# Interface mutations in an antibody Fv designed against a ChrR-like cupin

The target is a bacterial ChrR-like cupin domain-containing protein, possibly represented here by a single domain. Its site combines aromatic side chains on β-strands with polar and acidic residues in neighbouring loops.

Target sequence: MTTSEEIMAQYVATEARVDRMRDKYALEEGYISEDSSPWVPFVPNVFIKHLTFDVRGSSAANVLWVQEGGTLGRHRHRGPVSGYVLEGSWRYLEYDWVGKPGDFVRESPGRSHTLYSEHGMKTMFWLNGPLEFLDEEDRVMETVDVFWFIDHYENYCRENGLKSNERLYL

Starting Fv: VH: EVQLVQSGAEVKKPGASVKVSCKASGYTFTDYAIHWVRQAPGQGLEWIGGIILLMDETFYRRKFQGRVTMTADTSTSTVYMELSSLRSEDTAVYYCARSNVRSSRLSYWGQGTLVTVSS VL: DVQVTQSPSSLSASVGDRVTITCRSSESISNFFSYNPFSWYLHKPGKAPQLLIYEAHILHSGVPDRFSGSGSGTDFTLTISSLQPEDFATYYCQQYDYQDSTFGQGTKVEIK

Folding the sequences together gives this model.
Amino acid sequence: MTTSEEIMAQYVATEARVDRMRDKYALEEGYISEDSSPWVPFVPNVFIKHLTFDVRGSSAANVLWVQEGGTLGRHRHRGPVSGYVLEGSWRYLEYDWVGKPGDFVRESPGRSHTLYSEHGMKTMFWLNGPLEFLDEEDRVMETVDVFWFIDHYENYCRENGLKSNERLYL
Amino acid sequence: EVQLVQSGAEVKKPGASVKVSCKASGYTFTDYAIHWVRQAPGQGLEWIGGIILLMDETFYRRKFQGRVTMTADTSTSTVYMELSSLRSEDTAVYYCARSNVRSSRLSYWGQGTLVTVSS
Amino acid sequence: DVQVTQSPSSLSASVGDRVTITCRSSESISNFFSYNPFSWYLHKPGKAPQLLIYEAHILHSGVPDRFSGSGSGTDFTLTISSLQPEDFATYYCQQYDYQDSTFGQGTKVEIK
Repeated sequence: MTTSEEIMAQYVATEARVDRMRDKYALEEGYISEDSSPWVPFVPNVFIKHLTFDVRGSSAANVLWVQEGGTLGRHRHRGPVSGYVLEGSWRYLEYDWVGKPGDFVRESPGRSHTLYSEHGMKTMFWLNGPLEFLDEEDRVMETVDVFWFIDHYENYCRENGLKSNERLYL
Repeated sequence: EVQLVQSGAEVKKPGASVKVSCKASGYTFTDYAIHWVRQAPGQGLEWIGGIILLMDETFYRRKFQGRVTMTADTSTSTVYMELSSLRSEDTAVYYCARSNVRSSRLSYWGQGTLVTVSS
Repeated sequence: DVQVTQSPSSLSASVGDRVTITCRSSESISNFFSYNPFSWYLHKPGKAPQLLIYEAHILHSGVPDRFSGSGSGTDFTLTISSLQPEDFATYYCQQYDYQDSTFGQGTKVEIK
């Protein structure tokens, strides 16, 4: 083999190894069209469009739709959260900033807050770990984790004659 | 601007039916719910029922079950309430009102439609 | 069906008075994720009702801050801290649920 032929043979062997590893370990690529995941009612004035359930990572991605004057009650996350504002605006009552379309929000775990949207909003969130909803004395009243989100989605599909979208599951 | 504009007053005989319209504008019609509330002379407000367009659901107060039908025409952004087998106690001003879905918080109201049932 | 009893049925007051209206529900609505499904409306003859307070204590946009709401469980209160001439009206409470809603009987607030 010339040096050029030796290099090409090495590239082919390397790509074959990568292909086998990808075939064995990689998640399938996913595409979730807007129409393929429904708006599922959550709490008063609030809907969730589920995008991803990652059971192994205890994480989920969704779009939160809060209608005019709606709130997401006092809660805290036990993992980091990222958000990207798609439409409208919203704030946490505990903070001075207002999330607007195109804004990115990063949240540290453990902080408690109440979401409010005077005019309505849609925001994509990437959630790690559970949410804990709190009473007035900061006792946990409800825990919402990836399993709760899956049940929420699957129950809605069953009750409405919709086929569950397997592409939501990682 | 959110607006709900209702059809005009109606005079009906007992046993007839009435169909009141509520035309919505200034918002995405299918994202919200429309409720119907009436007030008879000298009486308080009385909830009749509602229609949730996003979920294609209707629901009625038990006392009106079987006499009321609520429908929508998305092409004209209009909700209709039809009340059948009219009685004199159905004389009232009928209001439509918009709520968020999964909430009967009634934030925007139509102007009202007087329905008079008389012999 | 849930029943909501409002009191008083009427009251007379002067401009500047503090006014309190109460509602009692026959059933406690579950505090689902800390929500209170209770609202207050103002209604004047010849006009449509106006939302004042929702979720027991949240002031609707554009409503003056002399109006406040409180309560939970089965007992709810609307307070007007200093009555104004435009506040003479009939007030209604409302307990709502996803598929049902009940108004109180109303409280007429009249000039003394």

All structures are models, and every effect on binding described here comes from computation rather than experiment. Binder residues carry the prefix H: (heavy chain) or L: (light chain), target residues have no prefix, and numbering is sequential along each chain.

In the starting model, the heavy chain covers F47, W65, Q67 and E68, while CDR-L1 lies over F42, V43 and F133. Each step mutates the working design, the best variant up to that point, and is compared with it.

## CDR-H3 and CDR-H2 around F47 and W65

Step 1 makes H:V101->L in CDR-H3, and the predicted effect is strongly positive. Valine touches F47 and hydrogen-bonds to Q67 through its backbone. Leucine keeps these interactions and also reaches the surfaces of W65 and Q67, so its extra carbon probably fills this largely aromatic patch more completely. Nearby, H:M55 moves from P41 to F47 and H:R102 gains contact with F47, while H:L54 loses it. The mutation enters the working design.

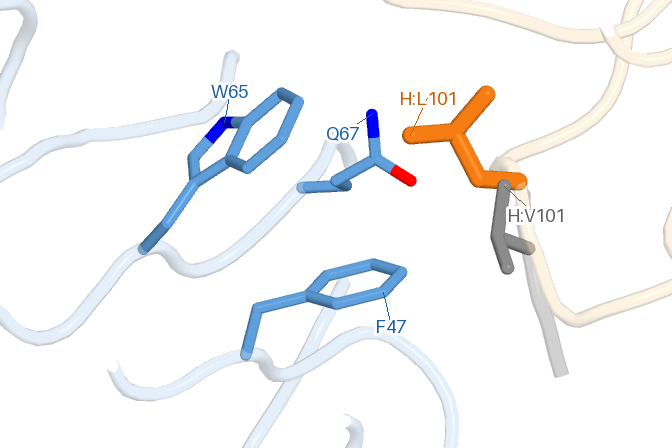
H:V101->L is shown with the old side chain in gray, the new one in orange, and target residues F47, W65 and Q67 in blue. Throughout, dashed lines are the polar contacts of just the one model drawn; the text counts only contacts that most of the models share.

In step 2, H:L54->F in CDR-H2 is predicted to weaken binding greatly. Leucine rests against W65, whereas phenylalanine turns to W39. Elsewhere, E68 loses its salt bridge with H:R105 and its hydrogen bond with H:S107. In this sequence background, the larger ring seems to be accommodated at the expense of existing interactions. The working design keeps leucine.

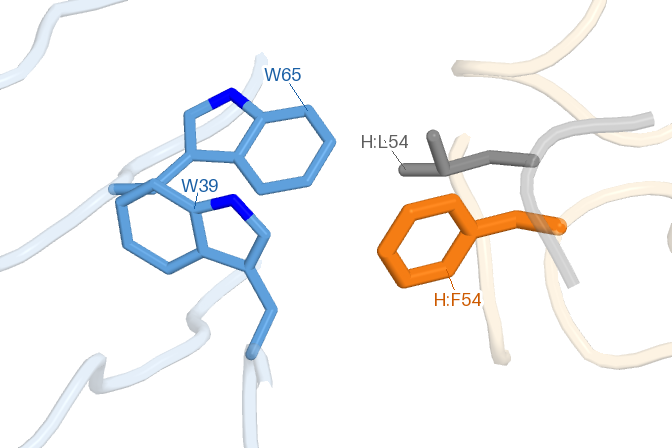
H:L54->F is shown beside target residues W39 and W65.

Step 3 changes the adjacent residue, H:M55->Y, and the modelled interface improves. Methionine contacts only F47. Tyrosine lies against both P41 and F47 and hydrogen-bonds to the W39 backbone. A flat ring with a polar tip plausibly suits this mix of nonpolar side chains and accessible backbone. Although H:Y32 and H:R105 lose interactions with E68, the mutation is carried forward.

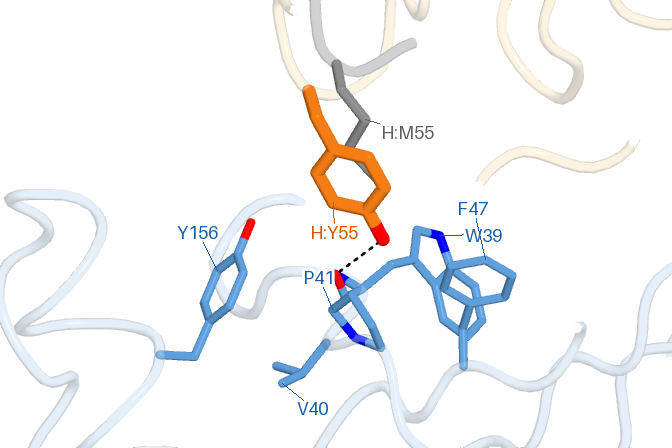
H:M55->Y is shown with target residues including W39, P41 and F47.

Step 4, H:L101->T, is predicted to destabilize the complex severely. Leucine spans F47, W65 and Q67, but the threonine variant cannot be placed reliably on the target, so its contacts are unknown. A short, polar side chain is presumably a poor substitute on this patch. Leucine stays.

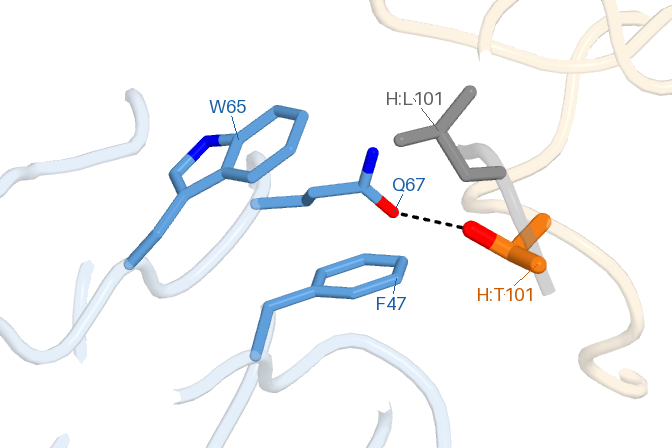
H:L101->T is shown with target residues F47, W65 and Q67.

With H:N100->P in step 5, predicted binding is essentially unchanged. This CDR-H3 asparagine touches Q67 and hydrogen-bonds to N45 and the E68 backbone. Proline gives up those bonds but fits against N45 and Q67, while H:Y32 gains contact with E68 and a bond to its backbone. The gains may offset the losses, and the working design retains asparagine.

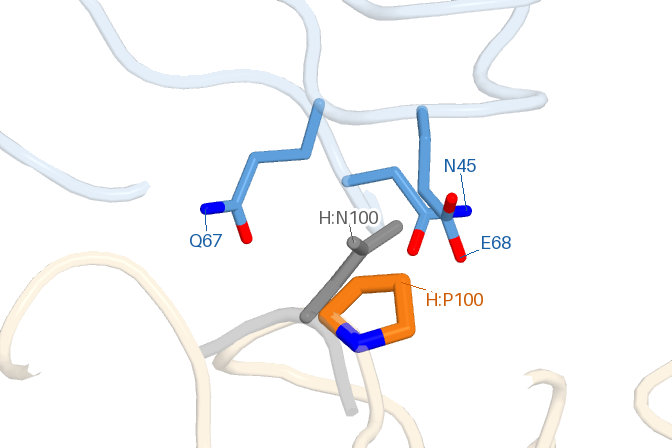
H:N100->P is shown beside target residues N45, Q67 and E68.

Step 6 makes H:Y55->V, and predicted binding is weaker. Tyrosine's interactions with W39, P41 and F47 disappear, and valine finds no lasting partner, probably because it is too short to reach the surface. The H:R105 salt bridge to E68 returns but apparently does not compensate. The mutation is dropped.

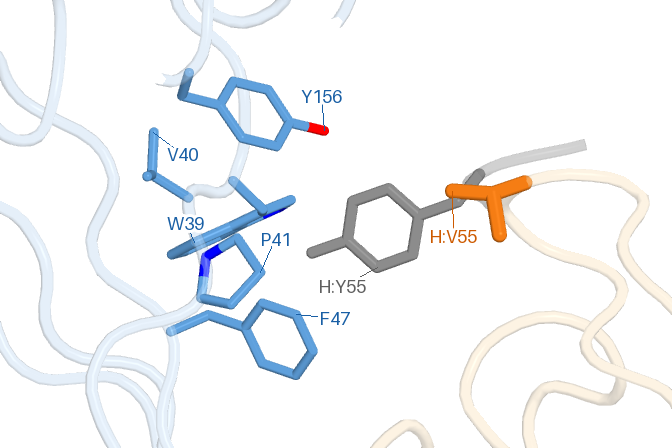
H:Y55->V is shown with target residues including W39, P41 and F47.

## CDR-H1, CDR-H2 and the light-chain loops

Step 7 combines H:L54->F with L:H57->K in CDR-L2, and the pair is predicted to strengthen binding. Histidine has no consistent target contact, whereas the longer, positively charged lysine forms a salt bridge with E136. Phenylalanine now stays on W65, as leucine does, unlike in step 2, where its neighbour is still methionine. H:Y55 loses its contacts with W39, P41 and F47, while H:Y32 engages E68 and its backbone. The salt bridge is a plausible contributor, but this step cannot divide the credit. Both mutations join the working design.

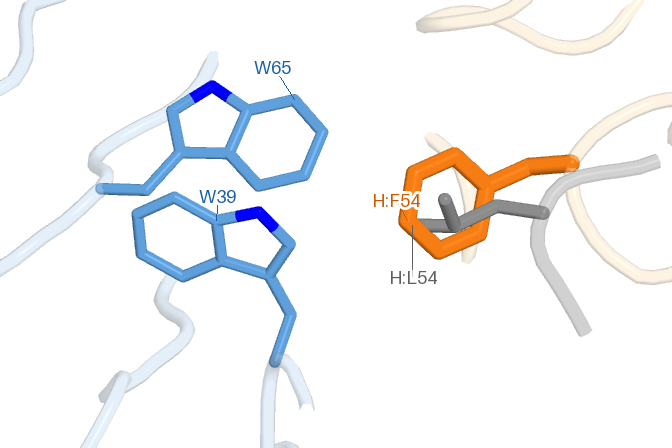
H:L54->F, one mutation of the pair, is shown with target residues W39 and W65.

For step 8, H:D31->M in CDR-H1, the predicted effect is strongly negative. Both residues touch W65 and bond to Q67 through the backbone, so their own contacts do not explain the result. The adjacent H:Y32, however, loses its hold on Q67 and E68, suggesting that a longer, nonpolar side chain disturbs how the loop sits. Aspartate is retained.

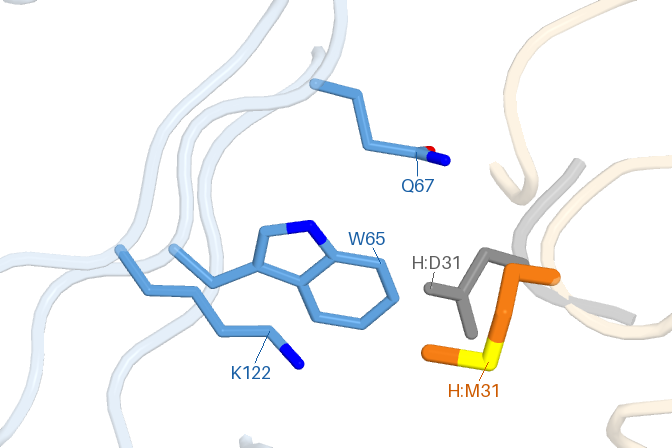
H:D31->M is shown beside target residues W65, Q67 and K122.

Step 9 pairs H:R98->Y in CDR-H3 with L:F33->W in CDR-L1, and the modelled interface deteriorates sharply. Beforehand, H:R98 only grazes E68, while L:F33 nestles among F42, V43, F133 and E142. The variant yields no dependable bound arrangement. Crowding by tryptophan or loss of positive charge near E68 could be responsible, but neither is tested separately. Neither mutation is kept.

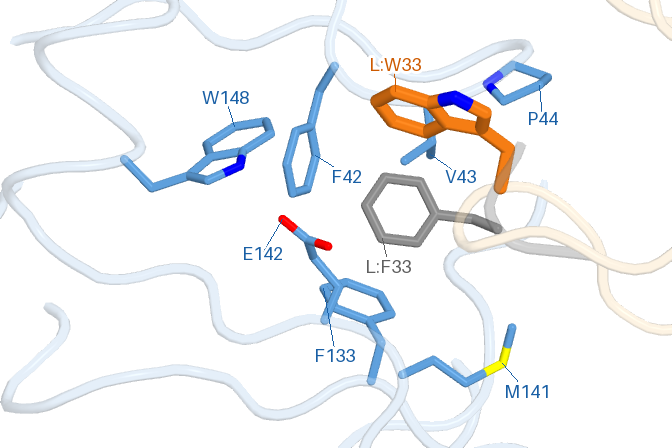
L:F33->W, one mutation of the pair, is shown with target residues including F42, V43, F133 and E142.

## The polar network at N45 and E68

In step 10, H:R105->G in CDR-H3 makes predicted binding much weaker. Arginine hydrogen-bonds to N45 and the E68 backbone and forms a salt bridge with E68. Glycine provides none of this, and H:Y32 and H:S107 also let go of E68. New links from H:R98 and H:Y108 to E68 appear insufficient, and glycine may additionally loosen the loop. The working design is unchanged.

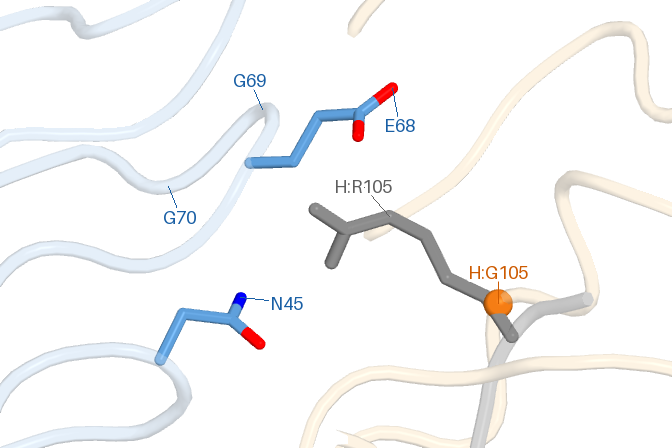
H:R105->G is shown with target residues N45, E68, G69 and G70.

Step 11 makes H:R105->Q, and the predicted effect is about neutral. Glutamine loses arginine's interactions with E68 but preserves the bond to N45. H:R98 and H:Y108 again engage E68, this time with H:Y32 and H:S107 still in place. Comparison with glycine suggests that a polar side chain reaching N45 matters more here than charge. Arginine remains in the working design.

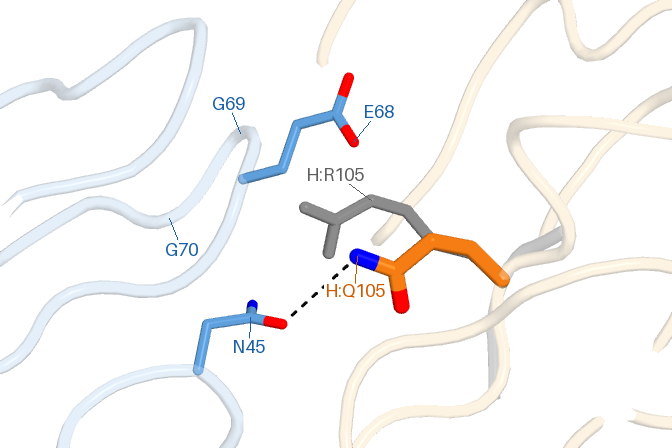
H:R105->Q is shown with target residues N45, E68, G69 and G70.

Step 12 joins H:R105->Q to the reversion H:F54->L, a combination predicted to destabilize the complex. Glutamine again keeps only the N45 bond, but leucine fails to maintain phenylalanine's contact with W65, and H:Y32 and H:S107 lose hydrogen bonds to E68. Since glutamine alone is roughly neutral, the decline points to H:F54 being useful in this background, despite step 2. The pair is set aside.

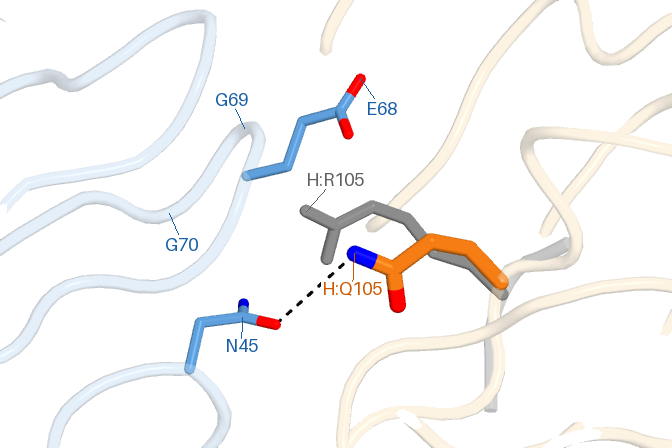
H:R105->Q, made here together with H:F54->L, is shown near target residues N45, E68, G69 and G70.

## The surface formed by W65 and Q67

Step 13, H:L101->Y, is predicted to weaken binding substantially. Tyrosine keeps the F47 contact and the backbone bond to Q67, adding contact with P41 and a main-chain bond to N45. However, it no longer lies against W65 or Q67, the Fv shifts on the target, H:F54 leaves W65 and H:Y32 leaves E68. The ring appears too bulky for the space leucine fills, and leucine is kept.

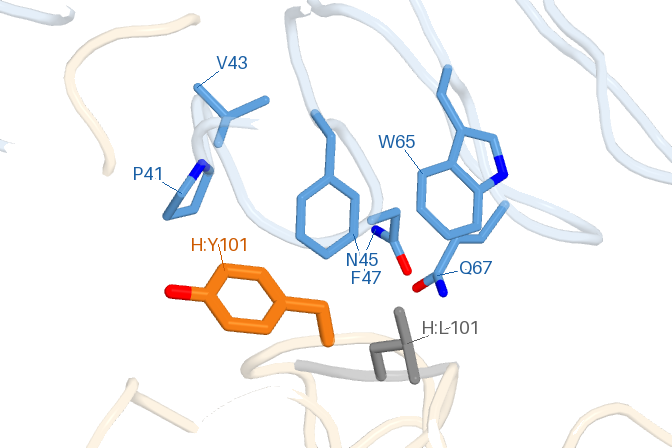
H:L101->Y is shown with target residues including P41, N45, F47, W65 and Q67.

With H:D31->L in step 14, the modelled interface deteriorates. Leucine preserves the backbone bond to Q67 but loses aspartate's contact with W65. H:Y32 again disengages from E68, and H:S103 loses its bond to N45. Together with the larger decline for methionine, this suggests that a small, polar residue supports the local arrangement better than a hydrophobic one. Aspartate stays.

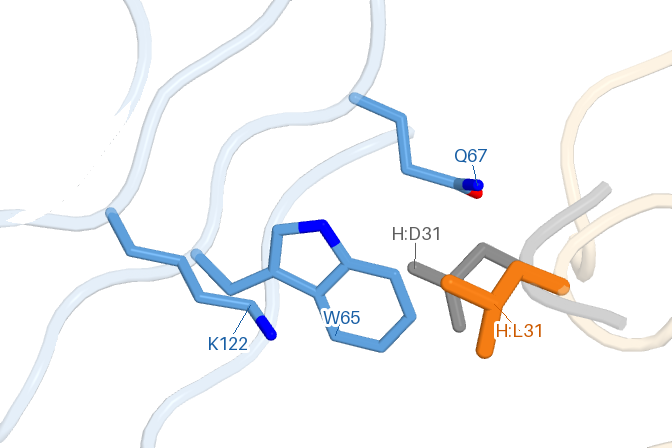
H:D31->L is shown beside target residues W65, Q67 and K122.

## The interface as a whole

The best design overall is that of step 7, carrying H:L54->F, H:M55->Y, H:V101->L and L:H57->K. Its interface is modelled with confidence, and its predicted binding is much stronger than that of the starting Fv.

Final Fv: VH: EVQLVQSGAEVKKPGASVKVSCKASGYTFTDYAIHWVRQAPGQGLEWIGGIILFYDETFYRRKFQGRVTMTADTSTSTVYMELSSLRSEDTAVYYCARSNLRSSRLSYWGQGTLVTVSS VL: DVQVTQSPSSLSASVGDRVTITCRSSESISNFFSYNPFSWYLHKPGKAPQLLIYEAKILHSGVPDRFSGSGSGTDFTLTISSLQPEDFATYYCQQYDYQDSTFGQGTKVEIK

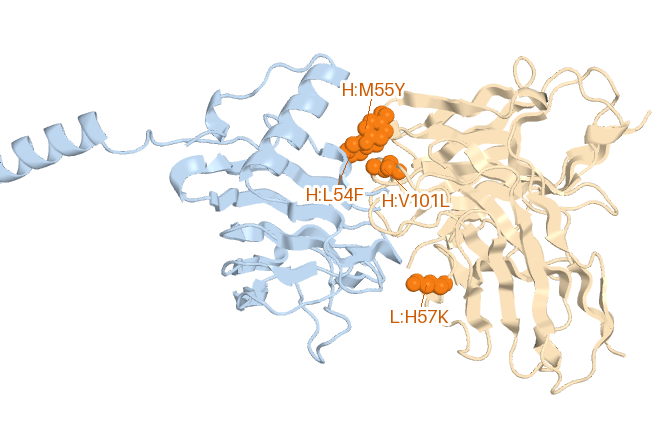
The final complex is shown with the target in pale blue, the binder in pale orange, and side chains that differ from the start as orange spheres.

The predictions favor a closely fitted hydrophobic centre with polar partners around it. The clearest preference is for leucine at H:101, against F47, W65 and Q67. Phenylalanine at H:54 is favored where it can stay on W65, which appears to depend on the rest of the sequence. Tyrosine at H:55 outperforms methionine and valine beside H:L54, although its contacts do not persist in the final model.

Around this centre, the models favor aspartate at H:31, next to H:Y32 on Q67 and E68, and a long hydrogen-bonding residue, arginine or glutamine, at H:105 near N45. H:100 accepts asparagine or proline. On the light chain, L:F33 covers the patch around F42 and F133, and L:K57 complements the acidic E136, though neither contribution is isolated.

The predictions argue against smaller, polar or bulky aromatic replacements at H:101, methionine or leucine at H:31, valine at H:55, glycine at H:105, and the combination of H:Y98 with L:W33.